# Side-chain substitutions in a minibinder against RimM

The target was ribosome maturation factor RimM from an Alphaproteobacteria bacterium.

Target sequence: MASPKSPSAGPQTKRVCLGKVASAHGVKGLVKLVPYGEDITLIESLSPVYTGEKSSKTLSVKIQNTAGKHVLASIDGCTNRDQVEKLRGTELWVERNALPAIENDDEFYVEDLIGLEVRDDQKKTVGRIVKVDNFGGGDLLDVKPDHGQSAYIPFRDPYVGDVNTQEGWLALTRDGLDLLLTP

Starting binder sequence: SNGLTPEEREFREESKRVSRLLNELMQVAKRKVENGEITKKQFYELFKKYLEFKKRFREVEPKNIKKLLEDIMNYYREKGYEDILEEAKAAAQ

Every structure and every effect on binding described here was predicted by computation, not measured.

## Trial 1: K54D

K54D, in the binder's second helix, was predicted to diminish binding and was not kept. The lysine had lain against target D178 and L179, forming a salt bridge with D178 and a hydrogen bond to its backbone. Aspartate retained only the L179 contact, the binder shifted, and binder R58 lost its salt bridge to target D175. A negative charge probably suited this acidic patch poorly.

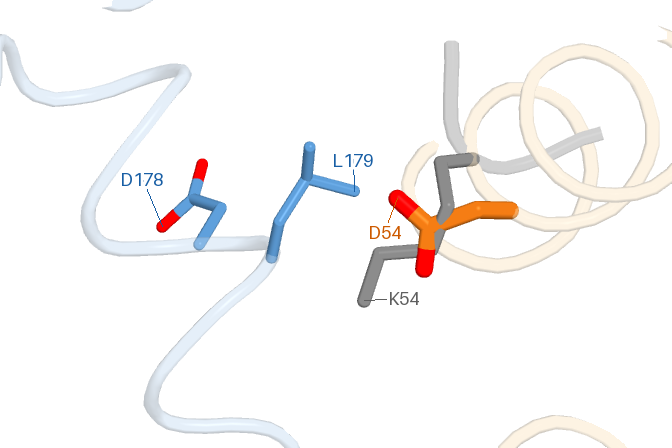
K54D beside target D178 and L179, with the old side chain in gray, the new one in orange and target residues in blue. Only one of the repeated predictions is pictured each time, with dashes for its possible hydrogen bonds; the text follows the consensus of the predictions, so the two can differ.

## Trial 2: E34Y

E34Y, in the first helix, was predicted to be neutral, and glutamate stayed. It had paired with target K131 while sitting near the like-charged D142, whereas tyrosine hydrogen-bonded to target D133 and Y152. Elsewhere, binder R58 took over the salt bridge to target D178 from K54. These gains and losses may have cancelled.

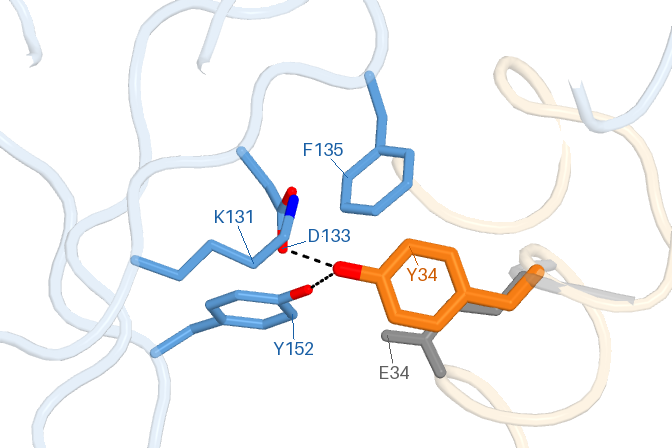
E34Y with target K131, D133, F135 and Y152, the old binder superimposed on the new pose.

## Trial 3: K40L, F43L and K54H

Predicted affinity fell sharply with K40L, F43L and K54H, and the set was discarded. Binder K40 and F43 had both rested on target F135, F43 also met Y152, and K54 engaged D178 and L179. The variant could not be placed reliably on the target, and this trial could not apportion the loss among the substitutions.

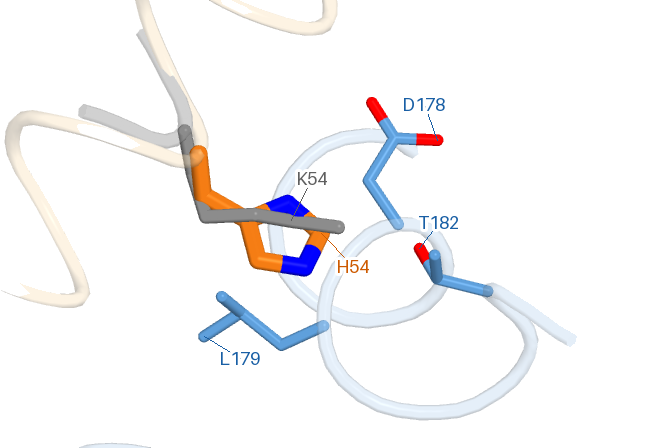
K54H with target D178, L179 and T182.

## Trial 4: S19D, F43N and L51S

The combination of S19D, F43N and L51S was far inferior by the score and was dropped. Binder S19 had touched target P183, F43 had met F135 and Y152, and L51 had lain against P154, Y159 and L179. No dependable binding geometry emerged. Making two hydrophobic side chains polar plausibly undermined the packing, although S19D may also have contributed.

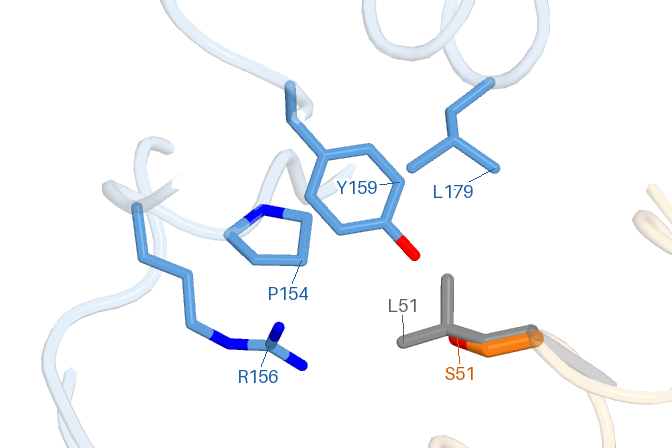
L51S with target P154, R156, Y159 and L179, the variant overlaid on the earlier design's pose.

## Trial 5: L51V

L51V left predicted affinity about level and was not adopted. The shorter valine kept leucine's contact with target L179 but no longer reached P154 or Y159. Binder Y50 gained a hydrogen bond to the backbone of target L179, while binder K54 lost its salt bridge. A smaller hydrophobic residue apparently sufficed.

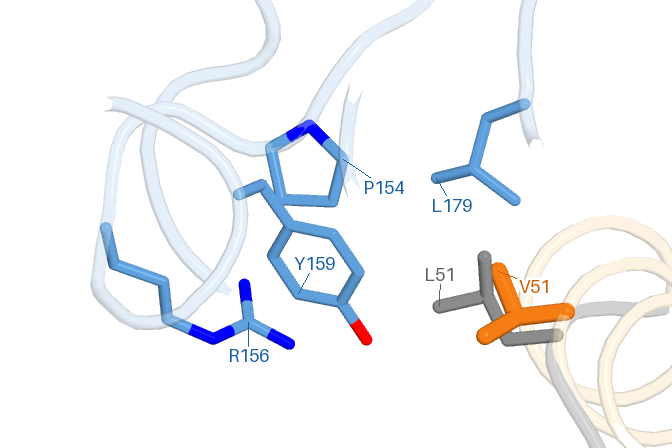
L51V with target P154, R156, Y159 and L179.

## Trial 6: L51S

On its own, L51S was predicted to be strongly deleterious and was rejected. Leucine's packing against target P154, Y159 and L179 gave way to an uncertain pose. Since valine had been tolerated, serine was probably too small or too polar for this nonpolar patch. This substitution alone could have accounted for the decline in trial 4.

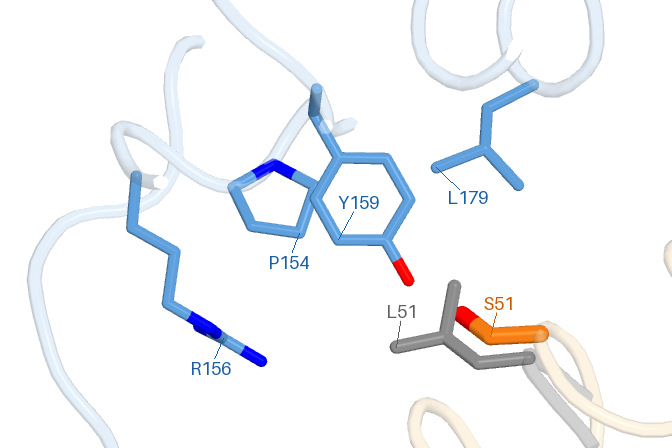
L51S with target P154, R156, Y159 and L179.

## Trial 7: Q27N, K40A and F47Y

Together, Q27N, K40A and F47Y were predicted to diminish binding greatly, and none was retained. Binder Q27 had touched target Q149 and hydrogen-bonded to the S150 backbone, K40 had met F135, and F47 had sat against L140, Y152 and P154. Shortening two side chains or adding a hydroxyl to the ring might have disturbed this fit, but the model was too uncertain to show how.

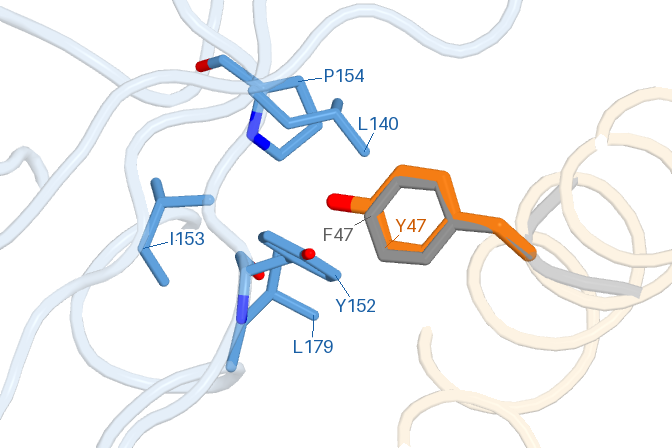
F47Y with target L140, Y152, I153, P154 and L179, the variant overlaid on the earlier design's pose.

## Trial 8: F47L

With F47L, predicted affinity fell steeply, so the starting sequence remained the best design so far. Phenylalanine had spanned target L140, Y152 and P154, and the leucine variant had no well-defined placement. With the surrounding binder residues as they stood, the smaller side chain may have filled that space inadequately.

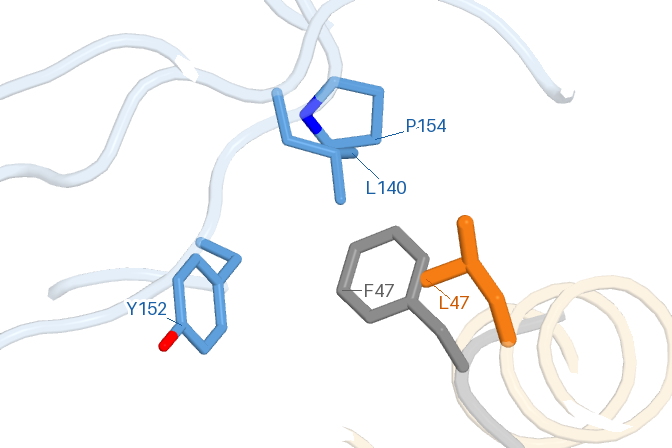
F47L with target L140, Y152 and P154.

## Trial 9: K30S

K30S was much inferior by the score and was set aside. From the first helix, the lysine had formed a salt bridge with target D142 and leaned on Y152, despite the nearby positive charge of target K131. The variant's contacts could not be assigned with confidence, but serine presumably lacked both the charge and the reach for that role.

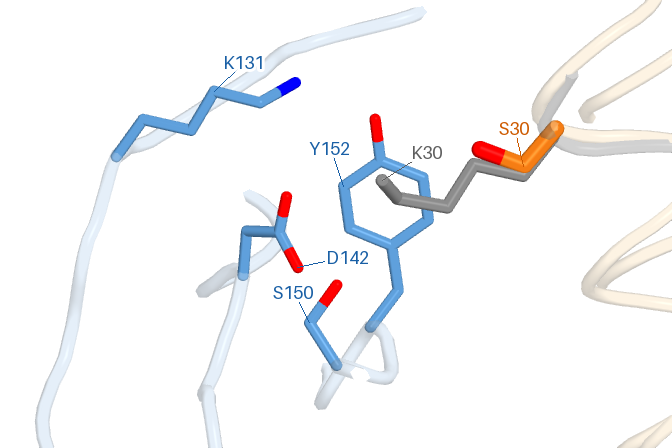
K30S with target K131, D142, S150 and Y152, the variant overlaid on the earlier design's pose.

## Trial 10: K48E

K48E was predicted to boost binding and gave a new best design so far. The lysine, in the second helix, had made no persistent contact with the target. Glutamate formed a salt bridge with target R156, suggesting that the charge reversal had recruited an idle position to the interface.

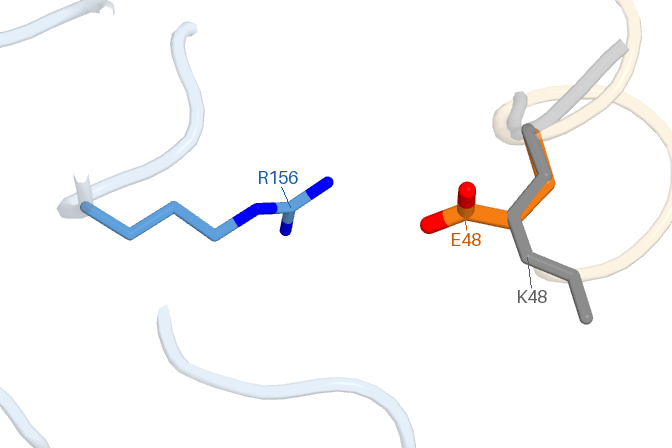
K48E with target R156.

## Trial 11: K40V

Added to the K48E design, K40V was predicted to be highly deleterious and was not kept. Valine lay against target F135 as lysine had, and binder Y44 even gained contact with F135 and a hydrogen bond to the backbone of target G138. The contacts did not explain the loss.

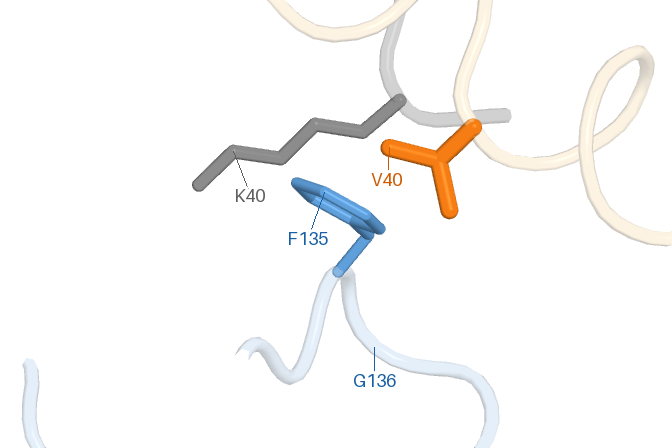
K40V with target F135 and G136.

## Trial 12: F43L

F43L brought a large fall in predicted affinity, and phenylalanine was retained. Its ring had engaged target F135 and Y152, whereas the leucine variant found no reliable orientation. These two aromatic residues probably favored a broad, flat partner over a smaller aliphatic one. The same substitution may have contributed to the loss in trial 3.

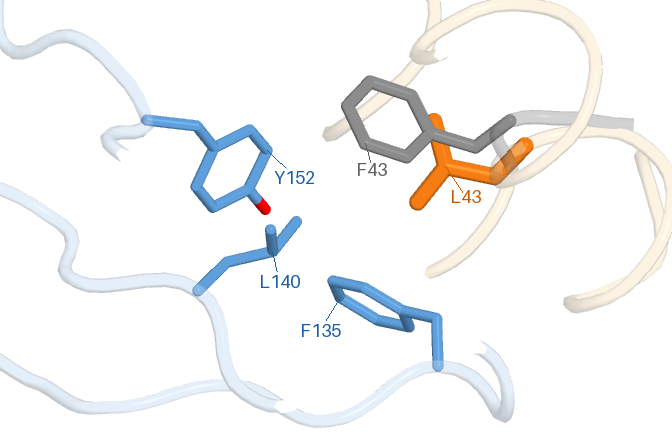
F43L with target F135, L140 and Y152.

## Trial 13: M26Q

M26Q was predicted to be beneficial and was carried forward with K48E. Methionine, in the first helix, had lacked a stable target contact, and glutamine only grazed target A151 and Y152. A polar amide may have suited the margin of the interface, but such light contact left the gain largely unexplained.

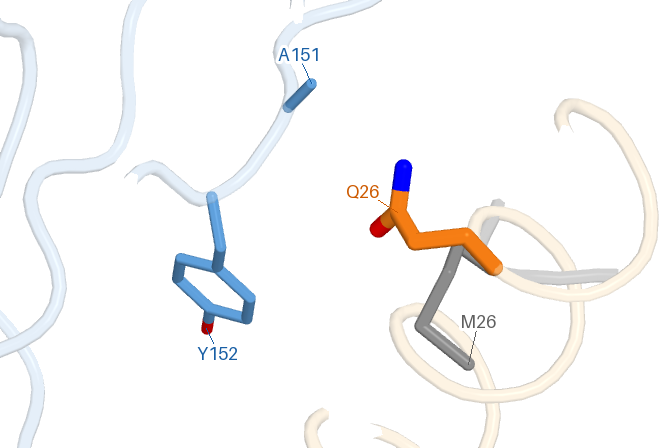
M26Q with target A151 and Y152.

## Trial 14: V33L

By the score, V33L was inferior to the best design so far, which stayed unchanged. Both valine and leucine rested on target F135, but neighboring binder E34 lost its salt bridge to target K131 along with its proximity to D142. In this setting, the extra bulk may have disturbed the local fit without adding a packing partner.

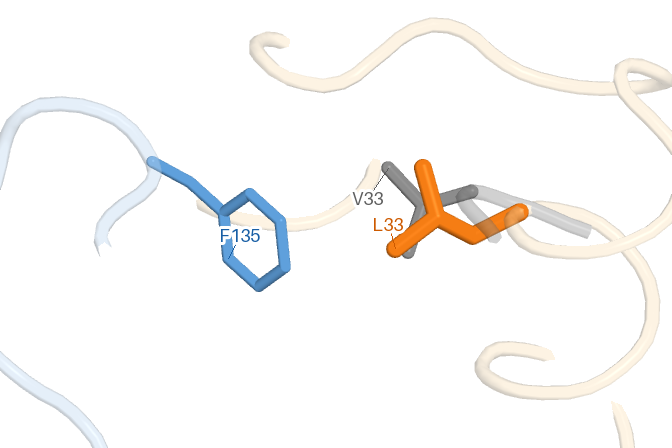
V33L with target F135.

## Trial 15: V33L, K40Q and F47L

Predicted affinity rose when V33L, K40Q and F47L were combined, and all three were carried forward. The binder settled into a shifted pose. Where K40 had simply lain on target F135, Q40 hydrogen-bonded to the backbone of the target loop at F135, G136, G137 and G138, and packed against F135, G137 and L140. Glycines leave a backbone accessible, and an amide can both donate and accept hydrogen bonds.

Binder L33 now reached target Y152 as well as F135, while L47 kept target P154 and traded L140 and Y152 for Y159 and L179. Binder Q26 gained a hydrogen bond to the L179 backbone, and binder E34 gained one to Y152. In exchange, binder F43 left target F135, K54 left L179, and E48 lost its salt bridge to R156.

V33L and F47L had each been predicted to be deleterious alone, so the shifted pose probably accommodated them better. K40Q was never tested singly, and the credit belonged to the combination.

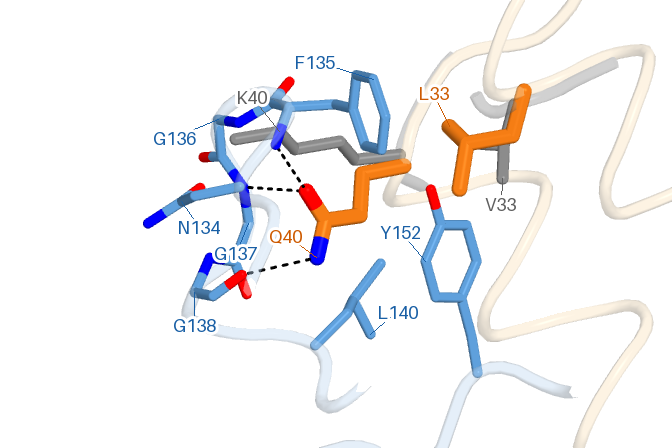
K40Q and V33L with target N134, F135, G136, G137, G138, L140 and Y152, the old binder superimposed on the new pose.

## Trial 16: E34F

E34F was predicted to be neutral and was not adopted. Glutamate had packed against target Y152 and hydrogen-bonded to it, while phenylalanine merely brushed target K131, F135 and Y152. Relief of repulsion from target D142 may have offset the lost bond, consistent with the tolerance of tyrosine in trial 2.

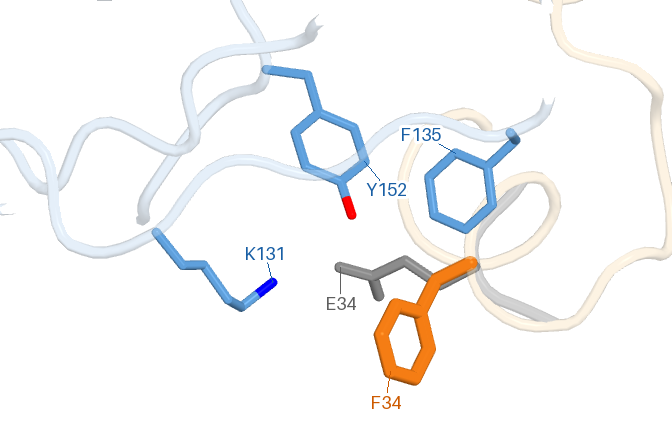
E34F with target K131, F135 and Y152.

## The final design and the target's preferences

The best design overall came from trial 15 and carried M26Q, V33L, K40Q, F47L and K48E. It was far superior to the start by the score, and its interface was modelled with confidence.

Final binder sequence: SNGLTPEEREFREESKRVSRLLNELQQVAKRKLENGEITQKQFYELLEKYLEFKKRFREVEPKNIKKLLEDIMNYYREKGYEDILEEAKAAAQ

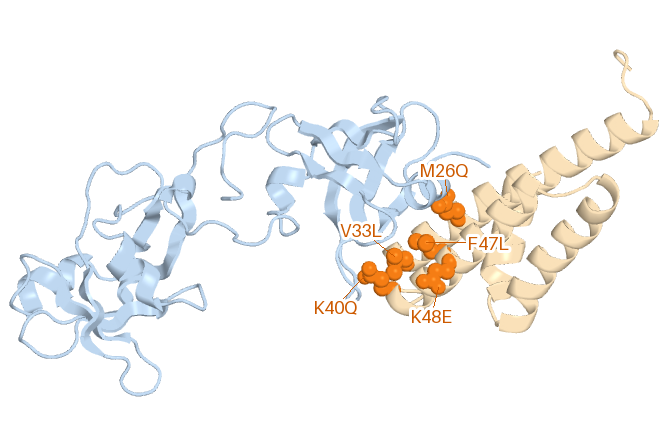
The whole final complex, with the target in pale blue, the binder in pale orange and side chains that differ from the start as orange spheres.

The predictions favored two binder helices presenting a hydrophobic center. Aromatic F43 met target Y152, L33 covered F135 and Y152, and L47, Y50 and L51 shared the target patch formed by P154, Y159 and L179. Position 51 accepted leucine or valine, whereas leucines at 33 and 47 were favored only together and alongside Q40.

Around this center, the favored side chains matched the target's backbone and charges. Binder Q40 and Y44 hydrogen-bonded to the glycine-rich target loop, and Q26 and Q27 to the backbone of target L179 and S150, respectively. Binder K30 paired with target D142, and K54, K55 and R58 faced the acidic patch of target D175 and D178. Glutamate was favored at binder position 48, although its salt bridge did not survive the shift in pose, and position 34 tolerated aromatic replacements.

The predictions argued against serine at binder positions 30 or 51, aspartate at 54, valine at 40 and leucine at 43. They also cautioned against judging a substitution solely in isolation, since two that were unfavorable alone belonged to the best combination.